Researcher: The target is a bacterial zinc ribbon domain-containing protein: MKCPVCGAEIDPPLPIGRREHCEKCGADLHACRCCTFHDTSAYNECREPQADRVVDKEAANFCDYFEPSGIAGTGSGLSDKDKAKSALDDLFKK

The starting minibinder is: GPMAELLRAAEAEERRYRRLARERGVRELMSDTLRRAAAFRAILRQLVASGAAEAFTREEADELRSKMMTFMRDNYEEAVRNQ

This is the structural model for those sequences.
């Protein structure tokens, strides 16, 4: 994925946990600043009206609606598919 | 395509179980389950948008759909049982 803060290519485990940091810039990844709903022009800087208000948009949070904004694929064929499939399968394992 | 269909199903299941969890008062117990559902949807959305979803077969999409449906149901039932 691409870090939403510094733009570096990074490969954190999925799902992104509250403790994950960008290996390049150190930014918390599970934060409003890195969420697809982040919108500085919206109430709570968030396009999800049901999300609880978060004061520090750059700090790791406990938001139930967090969706990482930097997961756009790189377009590579087989290895992108295998990694994506494994990540999808692993979300529903105990 | 099959992954686009899976994406729509994942969005619907996430909305459904967020509503059910709120109605039954089990939102906290379902927090991890719903976080995983959101990650699943986010990955699917990006795969579909990037075109990488084209590499997935219908069989693979059906398997993922079944796993998602079973996981969401089982965790919801457990949360309701334990409230």
């Amino acid at each position: 994925m691409k870090c939403p803060v510094c733009g570096a290519e990074i490969d954190p485990p999925l799902p992104i946990g509250r403790r994950e940091h960008c290996e390049k810039c150190g930014a918390d990844l599970h934060a409003c600043r890195c969420c697809t709903f982040h919108d500085t022009s919206a109430y709570n800087e968030c396009r999800e009206p049901q999300a609880d208000r978060v004061v520090d948009k750059e700090a790791a949070n406990f938001c139930d609606y967090f969706e990482p904004s930097g997961i756009a694929g790189t377009g590579s064929g087989l290895s992108d598919k295998d990694k994506a499939k494994s990540a999808l399968d692993d979300l529903f394992k105990k | 395509g099959p992954m686009a269909e899976l994406l729509r199903a994942a969005e619907a299941e996430e909305r459904r179980y967020r509503r059910l969890a709120r109605e039954r008062g089990v939102r906290e117990l379902m927090s991890d389950t719903l976080r995983r559902a959101a990650a699943f949807r986010a990955i699917l959305r990006q795969l579909v948008a990037s075109g990488a979803a084209e590499a997935f077969t219908r069989e693979e999409a059906d398997e993922l759909r079944s796993k998602m449906m079973t996981f969401m149901r089982d965790n919801y039932e457990e949360a309701v049982r334990n409230q």

Modeller: Every structure and outcome here is predicted, not measured.

Researcher: Does binding survive the binder swaps I43->A + R45->Y intact?

Modeller: Yes, predicted binding is about the same. Alanine scarcely reaches target L88, where isoleucine rests, and tyrosine gives up the salt bridge to target E67. The pose shifts, and the contacts don't explain why these losses cost so little. The starting design remains the parent sequence.

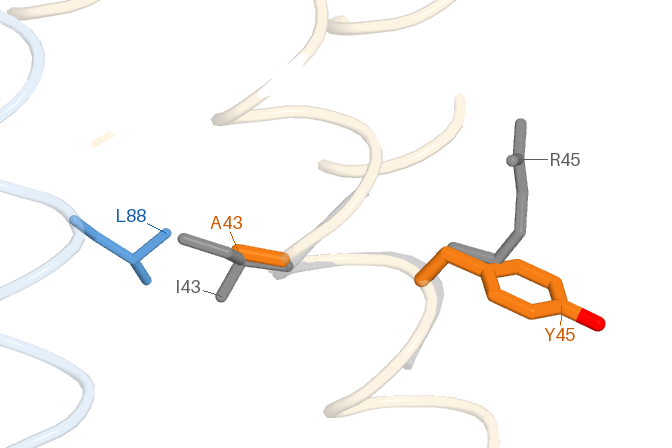
I43->A + R45->Y near target L88, with the old binder laid onto the new pose, old side chains gray, new ones orange and target residues blue. In every panel, a dashed line is a polar contact in that particular model; some don't hold up in repeat predictions, and the text doesn't count them.

Researcher: Can I order Q46->E + F71->I without worrying about losing binding?

Modeller: Yes, binding is expected to hold steady. Position 46 still meets target A72, while isoleucine keeps target F92 and adds K94. Binder M72 and D74 gain contacts, but binder R36 loses its hydrogen bond to target L91, perhaps an even trade. Neither swap is kept.

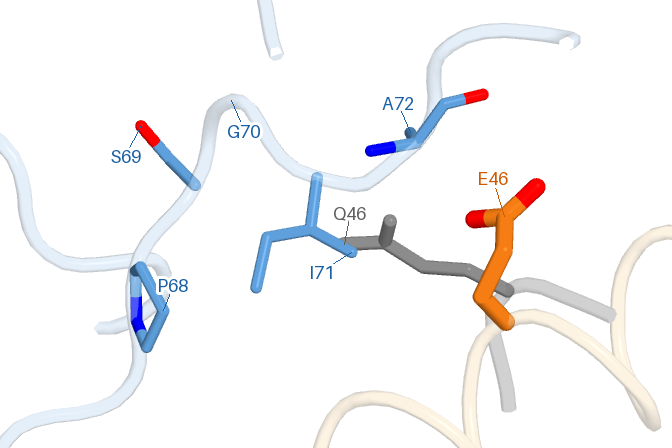
Q46->E beside target P68 through A72.

Researcher: Evaluate how R35->K + F56->D compares with the parent sequence.

Modeller: It probably underperforms, with no reliable pose predicted. Binder R35 only grazes target R18, whereas binder F56 lies against target K81 and K85. Aspartate complements their charge but may be a poor substitute for a ring covering their hydrocarbon stems.

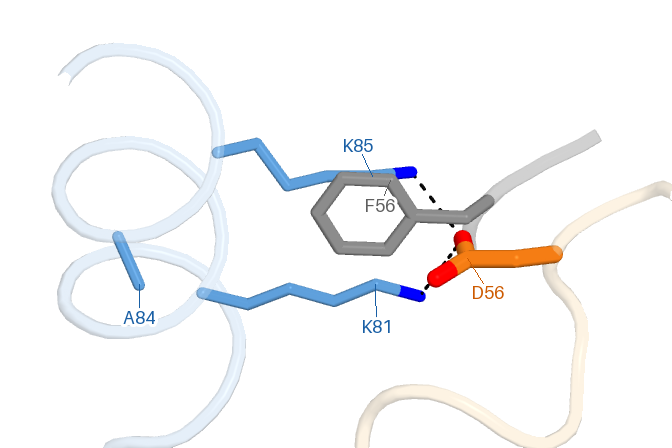
F56->D with target K81, A84 and K85.

Researcher: Say whether L47->Y + N75->K raises binding.

Modeller: It doesn't; predicted binding is flat. Tyrosine keeps leucine's contact with target A84 and extends to L78 and K81, so there appears to be room. Position 75 loses a marginal contact with target K94. The parent sequence stays.

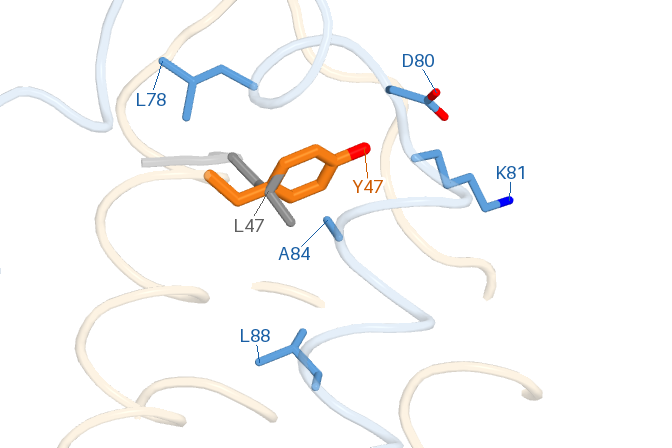
L47->Y among target L78, K81 and A84.

Researcher: Does binding survive R18->S + I43->W intact?

Modeller: No, it is predicted to weaken, and the binder cannot be placed with confidence. Serine removes the arginine that hydrogen-bonds to the backbone of target D64, and tryptophan may be too bulky for isoleucine's place against target L88. Either could be responsible.

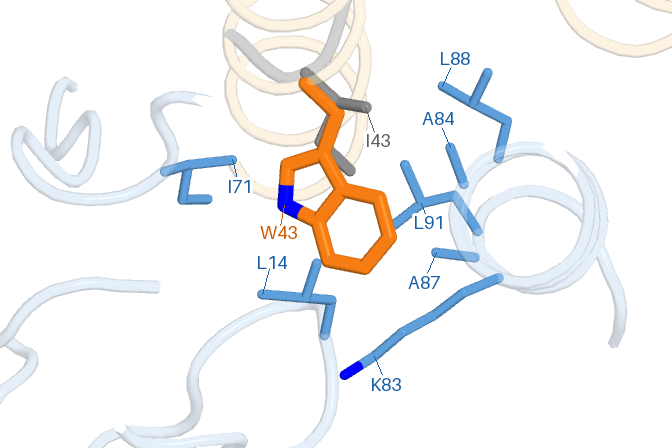
I43->W laid onto the earlier pose, near target A87, L88 and L91.

Researcher: Can I order A42->M + I43->Y without risking binding?

Modeller: Yes, predicted binding improves greatly. The pose shifts, and position 42, on the binder's second helix, trades target E67 for D64, Y65 and F66. Tyrosine keeps target L88 and adds P15, G17, A87 and L91, spanning a loop and a helix. The larger side chains plausibly fill space left empty before, though neither can be credited alone. This becomes the parent sequence.

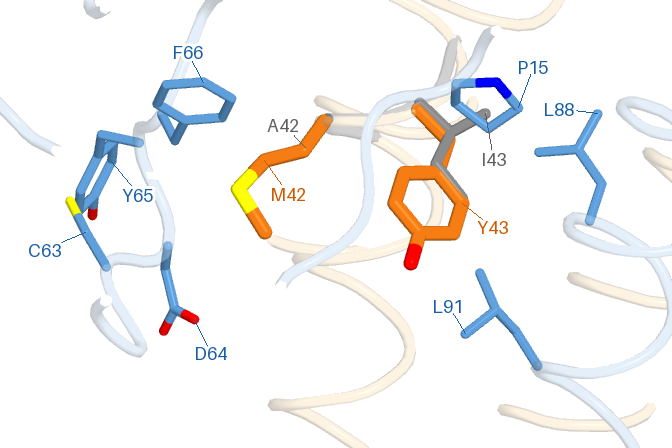
A42->M + I43->Y near target P15, Y65, F66 and L88, with the old binder laid onto the new pose.

Researcher: How does F56->P + F71->W compare with that parent sequence?

Modeller: It is expected to fall far short, with no dependable pose. Proline removes the ring lying against target K81, A84 and K85 and constrains the binder's loop. Tryptophan, on the third helix, may crowd target F92, which the phenylalanine touches.

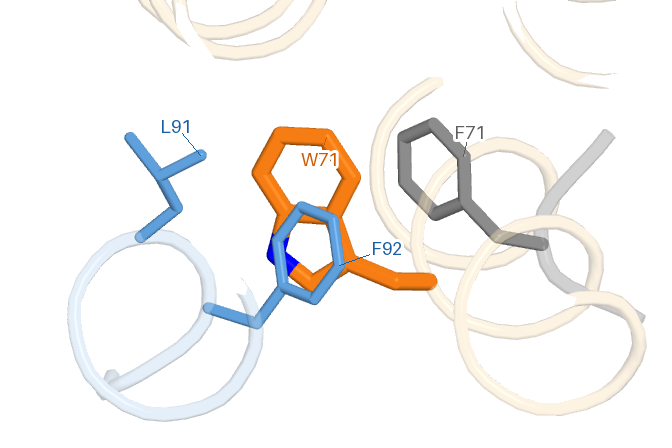
F71->W beside target L91 and F92.

Researcher: Say whether L44->V + L47->N raises binding.

Modeller: It doesn't; it lowers predicted binding sharply and leaves the pose uncertain. Both leucines touch target L88, and binder L47 also meets target L14 and A84. A shorter valine and a polar asparagine probably cover this hydrophobic patch poorly.

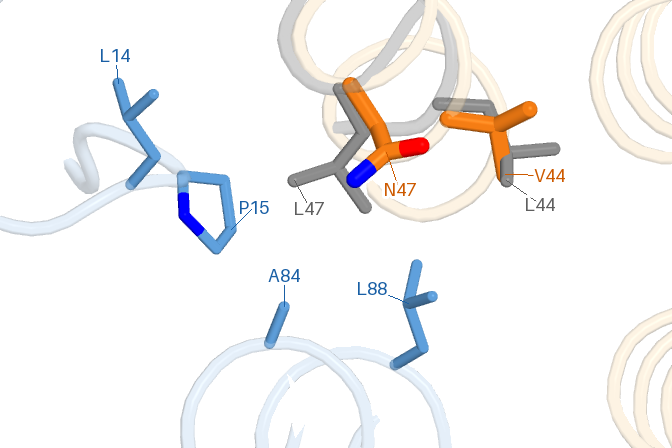
L44->V + L47->N laid onto the earlier pose, with target L14, A84 and L88.

Researcher: Does binding survive Y43->L + R45->L intact?

Modeller: No, modelled binding weakens greatly, and the pose shifts. Leucine at 43 keeps target A87 and L88 but loses P15, G17 and L91, while leucine at 45 cannot form the salt bridge with target E67. Several contacts with target D64 also go, suggesting a looser hold on the target's loops.

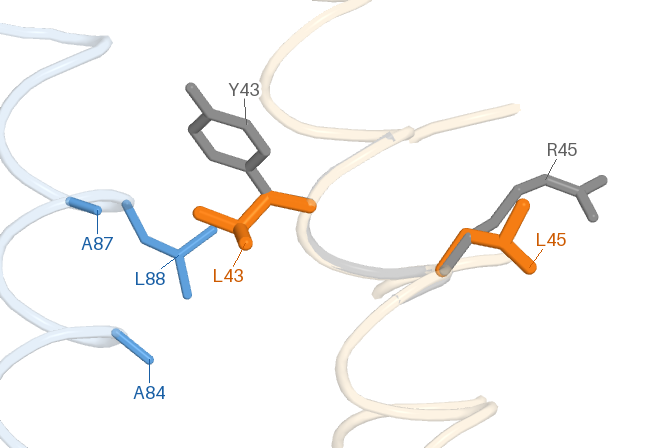
Y43->L + R45->L near target A84, A87 and L88, with the old binder laid onto the new pose.

Researcher: Can I order Q46->V + L47->V without worrying about binding?

Modeller: No, a large drop is predicted. Binder Q46 touches target P15, I16, P68 and I71 and hydrogen-bonds to the I16 backbone. Valine's side chain cannot make that bond and, in a shifted pose, meets only target I71 and L78. Valine at 47 loses target L14 and L88 and merely brushes L78 and A84. Both seem too short.

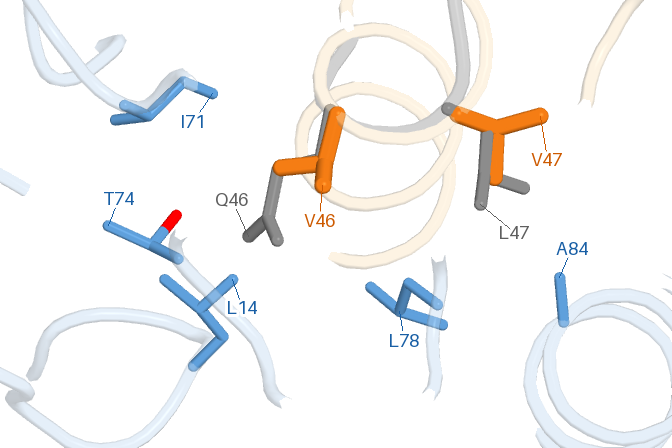
Q46->V + L47->V near target I71, L78 and A84, with the old binder laid onto the new pose.

Researcher: Evaluate Y43->F + E60->M against the parent sequence.

Modeller: It is predicted to underperform. Phenylalanine keeps tyrosine's contacts except target A87. Methionine lies along target K81 and K85 but forfeits the K81 salt bridge, and binder A55 loses its backbone hydrogen bond to that lysine. This trial cannot separate the missing hydroxyl from the missing charge.

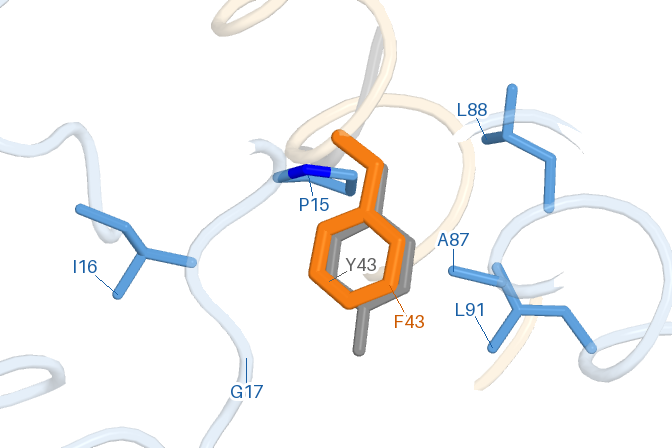
Y43->F among target P15, G17, A87, L88 and L91.

Researcher: Say whether R36->N + S50->E raises binding.

Modeller: It doesn't; computed binding falls steeply, with no trustworthy pose. Binder R36 hydrogen-bonds to the backbone of target L91 and K93. Binder S50 sits against target I71 and bonds backbone to backbone with G73, T74 and G75. So close an approach may leave no room for glutamate.

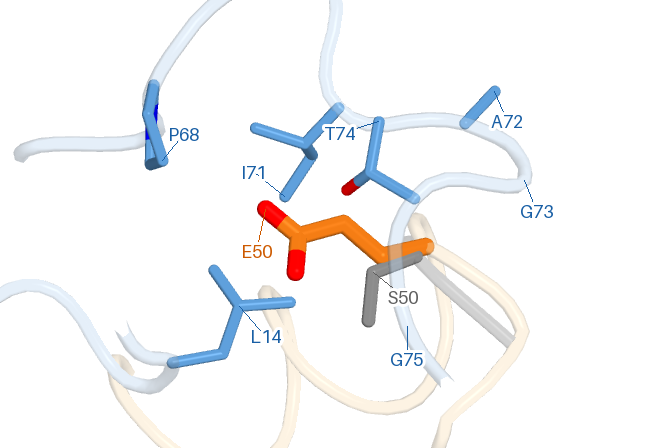
S50->E laid onto the earlier pose, beside target I71 through G75.

Researcher: Does binding survive M42->I + L44->I intact?

Modeller: No, it is predicted to weaken greatly. Position 42 keeps target Y65 and F66 but loses D64, while position 44 still meets target L88. Binder Y43 loses target G17 and L91, and binder Q46 loses target P15. Isoleucine branches close to the backbone, which may disturb how these neighbours fit.

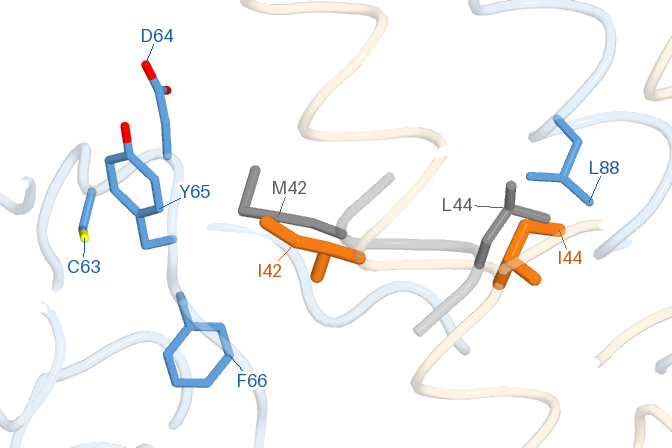
M42->I + L44->I with target D64, Y65, F66 and L88.

Researcher: Can I order R36->I + A49->R without losing binding?

Modeller: Yes, binding is expected to improve. Isoleucine exchanges hydrogen bonds to the target backbone for hydrophobic contact with target L91 and F92. Alanine at 49 hardly reaches the target, whereas arginine forms a salt bridge with target E67. Binder R35 also gains one with target D64. Either swap could help, and both enter the parent sequence.

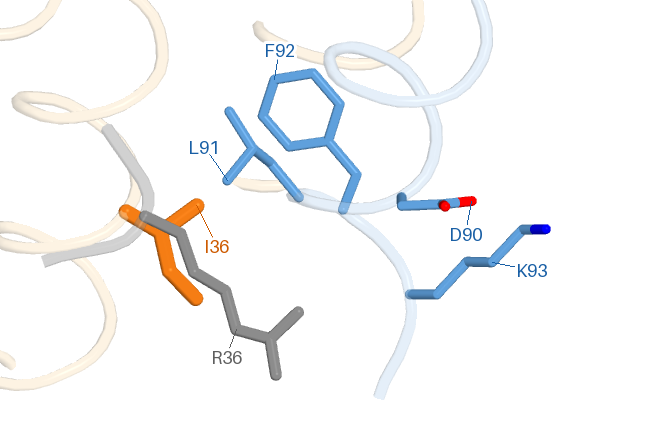
R36->I beside target D90 through K93.

Researcher: Evaluate how F40->Y + F71->E affects this binder.

Modeller: It is predicted to outperform the parent sequence. Tyrosine keeps the ring against target L88, L91 and F92, and glutamate still touches F92. Binder M72 gains target F92, while binder I36 loses target L91 and binder R35 its salt bridge. These mixed changes don't clearly explain the gain. Both swaps are carried forward.

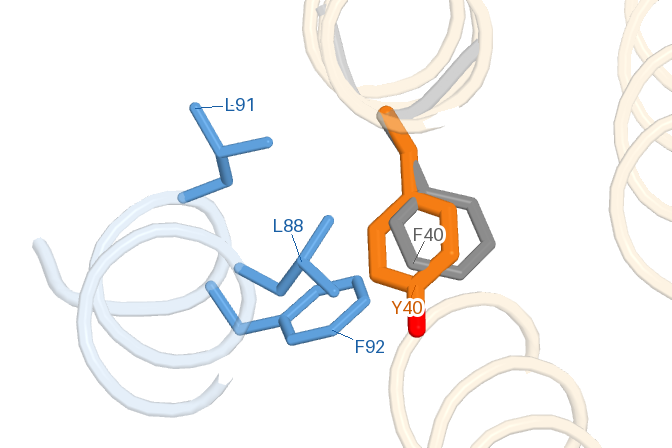
F40->Y with target L88, L91 and F92.

Researcher: Say whether R45->M + E78->P raises binding.

Modeller: It doesn't; predicted binding is far lower, and no convincing pose emerges. Methionine removes a salt bridge with target E67. Binder E78 has no stable target contact, but proline could disrupt the third helix.

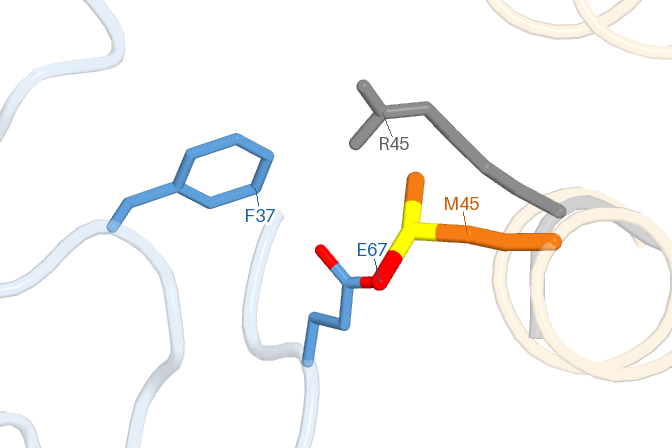
R45->M near target F37 and E67.

Researcher: Which design is best overall?

Modeller: The one carrying R36->I + F40->Y + A42->M + I43->Y + A49->R + F71->E, predicted to bind far better than the start: GPMAELLRAAEAEERRYRRLARERGVRELMSDTLRIAAAYRMYLRQLVRSGAAEAFTREEADELRSKMMTEMRDNYEEAVRNQ

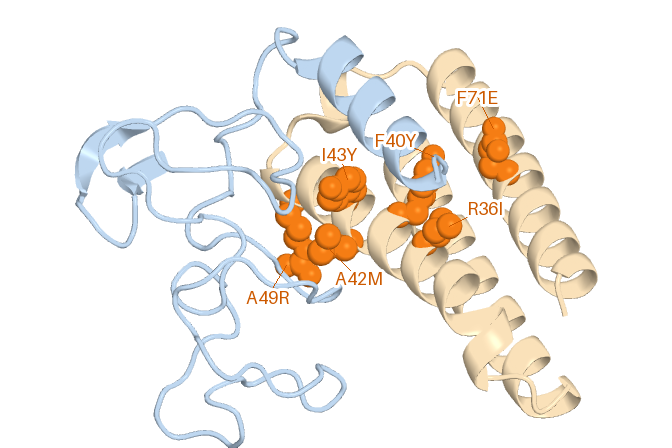
The final complex, with the target pale blue, the binder pale orange and side chains that differ from the start as orange spheres.

Researcher: What does this target want from a binder?

Modeller: The predictions favor a second helix that covers target L88, L91 and F92 with aromatic and hydrophobic side chains, here binder I36, Y40, Y43 and L44. Toward the target's loops they favor methionine at 42, tyrosine's reach at 43, hydrogen-bonding glutamine at 46, a sizeable hydrophobic residue at 47 and small serine at 50. Binder F56 supplies a ring against target K81 and K85. Complementary charges surround this core: binder R45 with target E67, binder E60 with target K81 and K85, and binder K67 with target D89.

They disfavor beta-branched residues at 42, 44, 46 and 47, tryptophan at 43 or 71, glutamate at 50 and losing the ring at 56. Replacing R45 is tolerated in the starting design but accompanies large predicted losses later. Every trial pairs swaps, so each single-position preference remains an inference.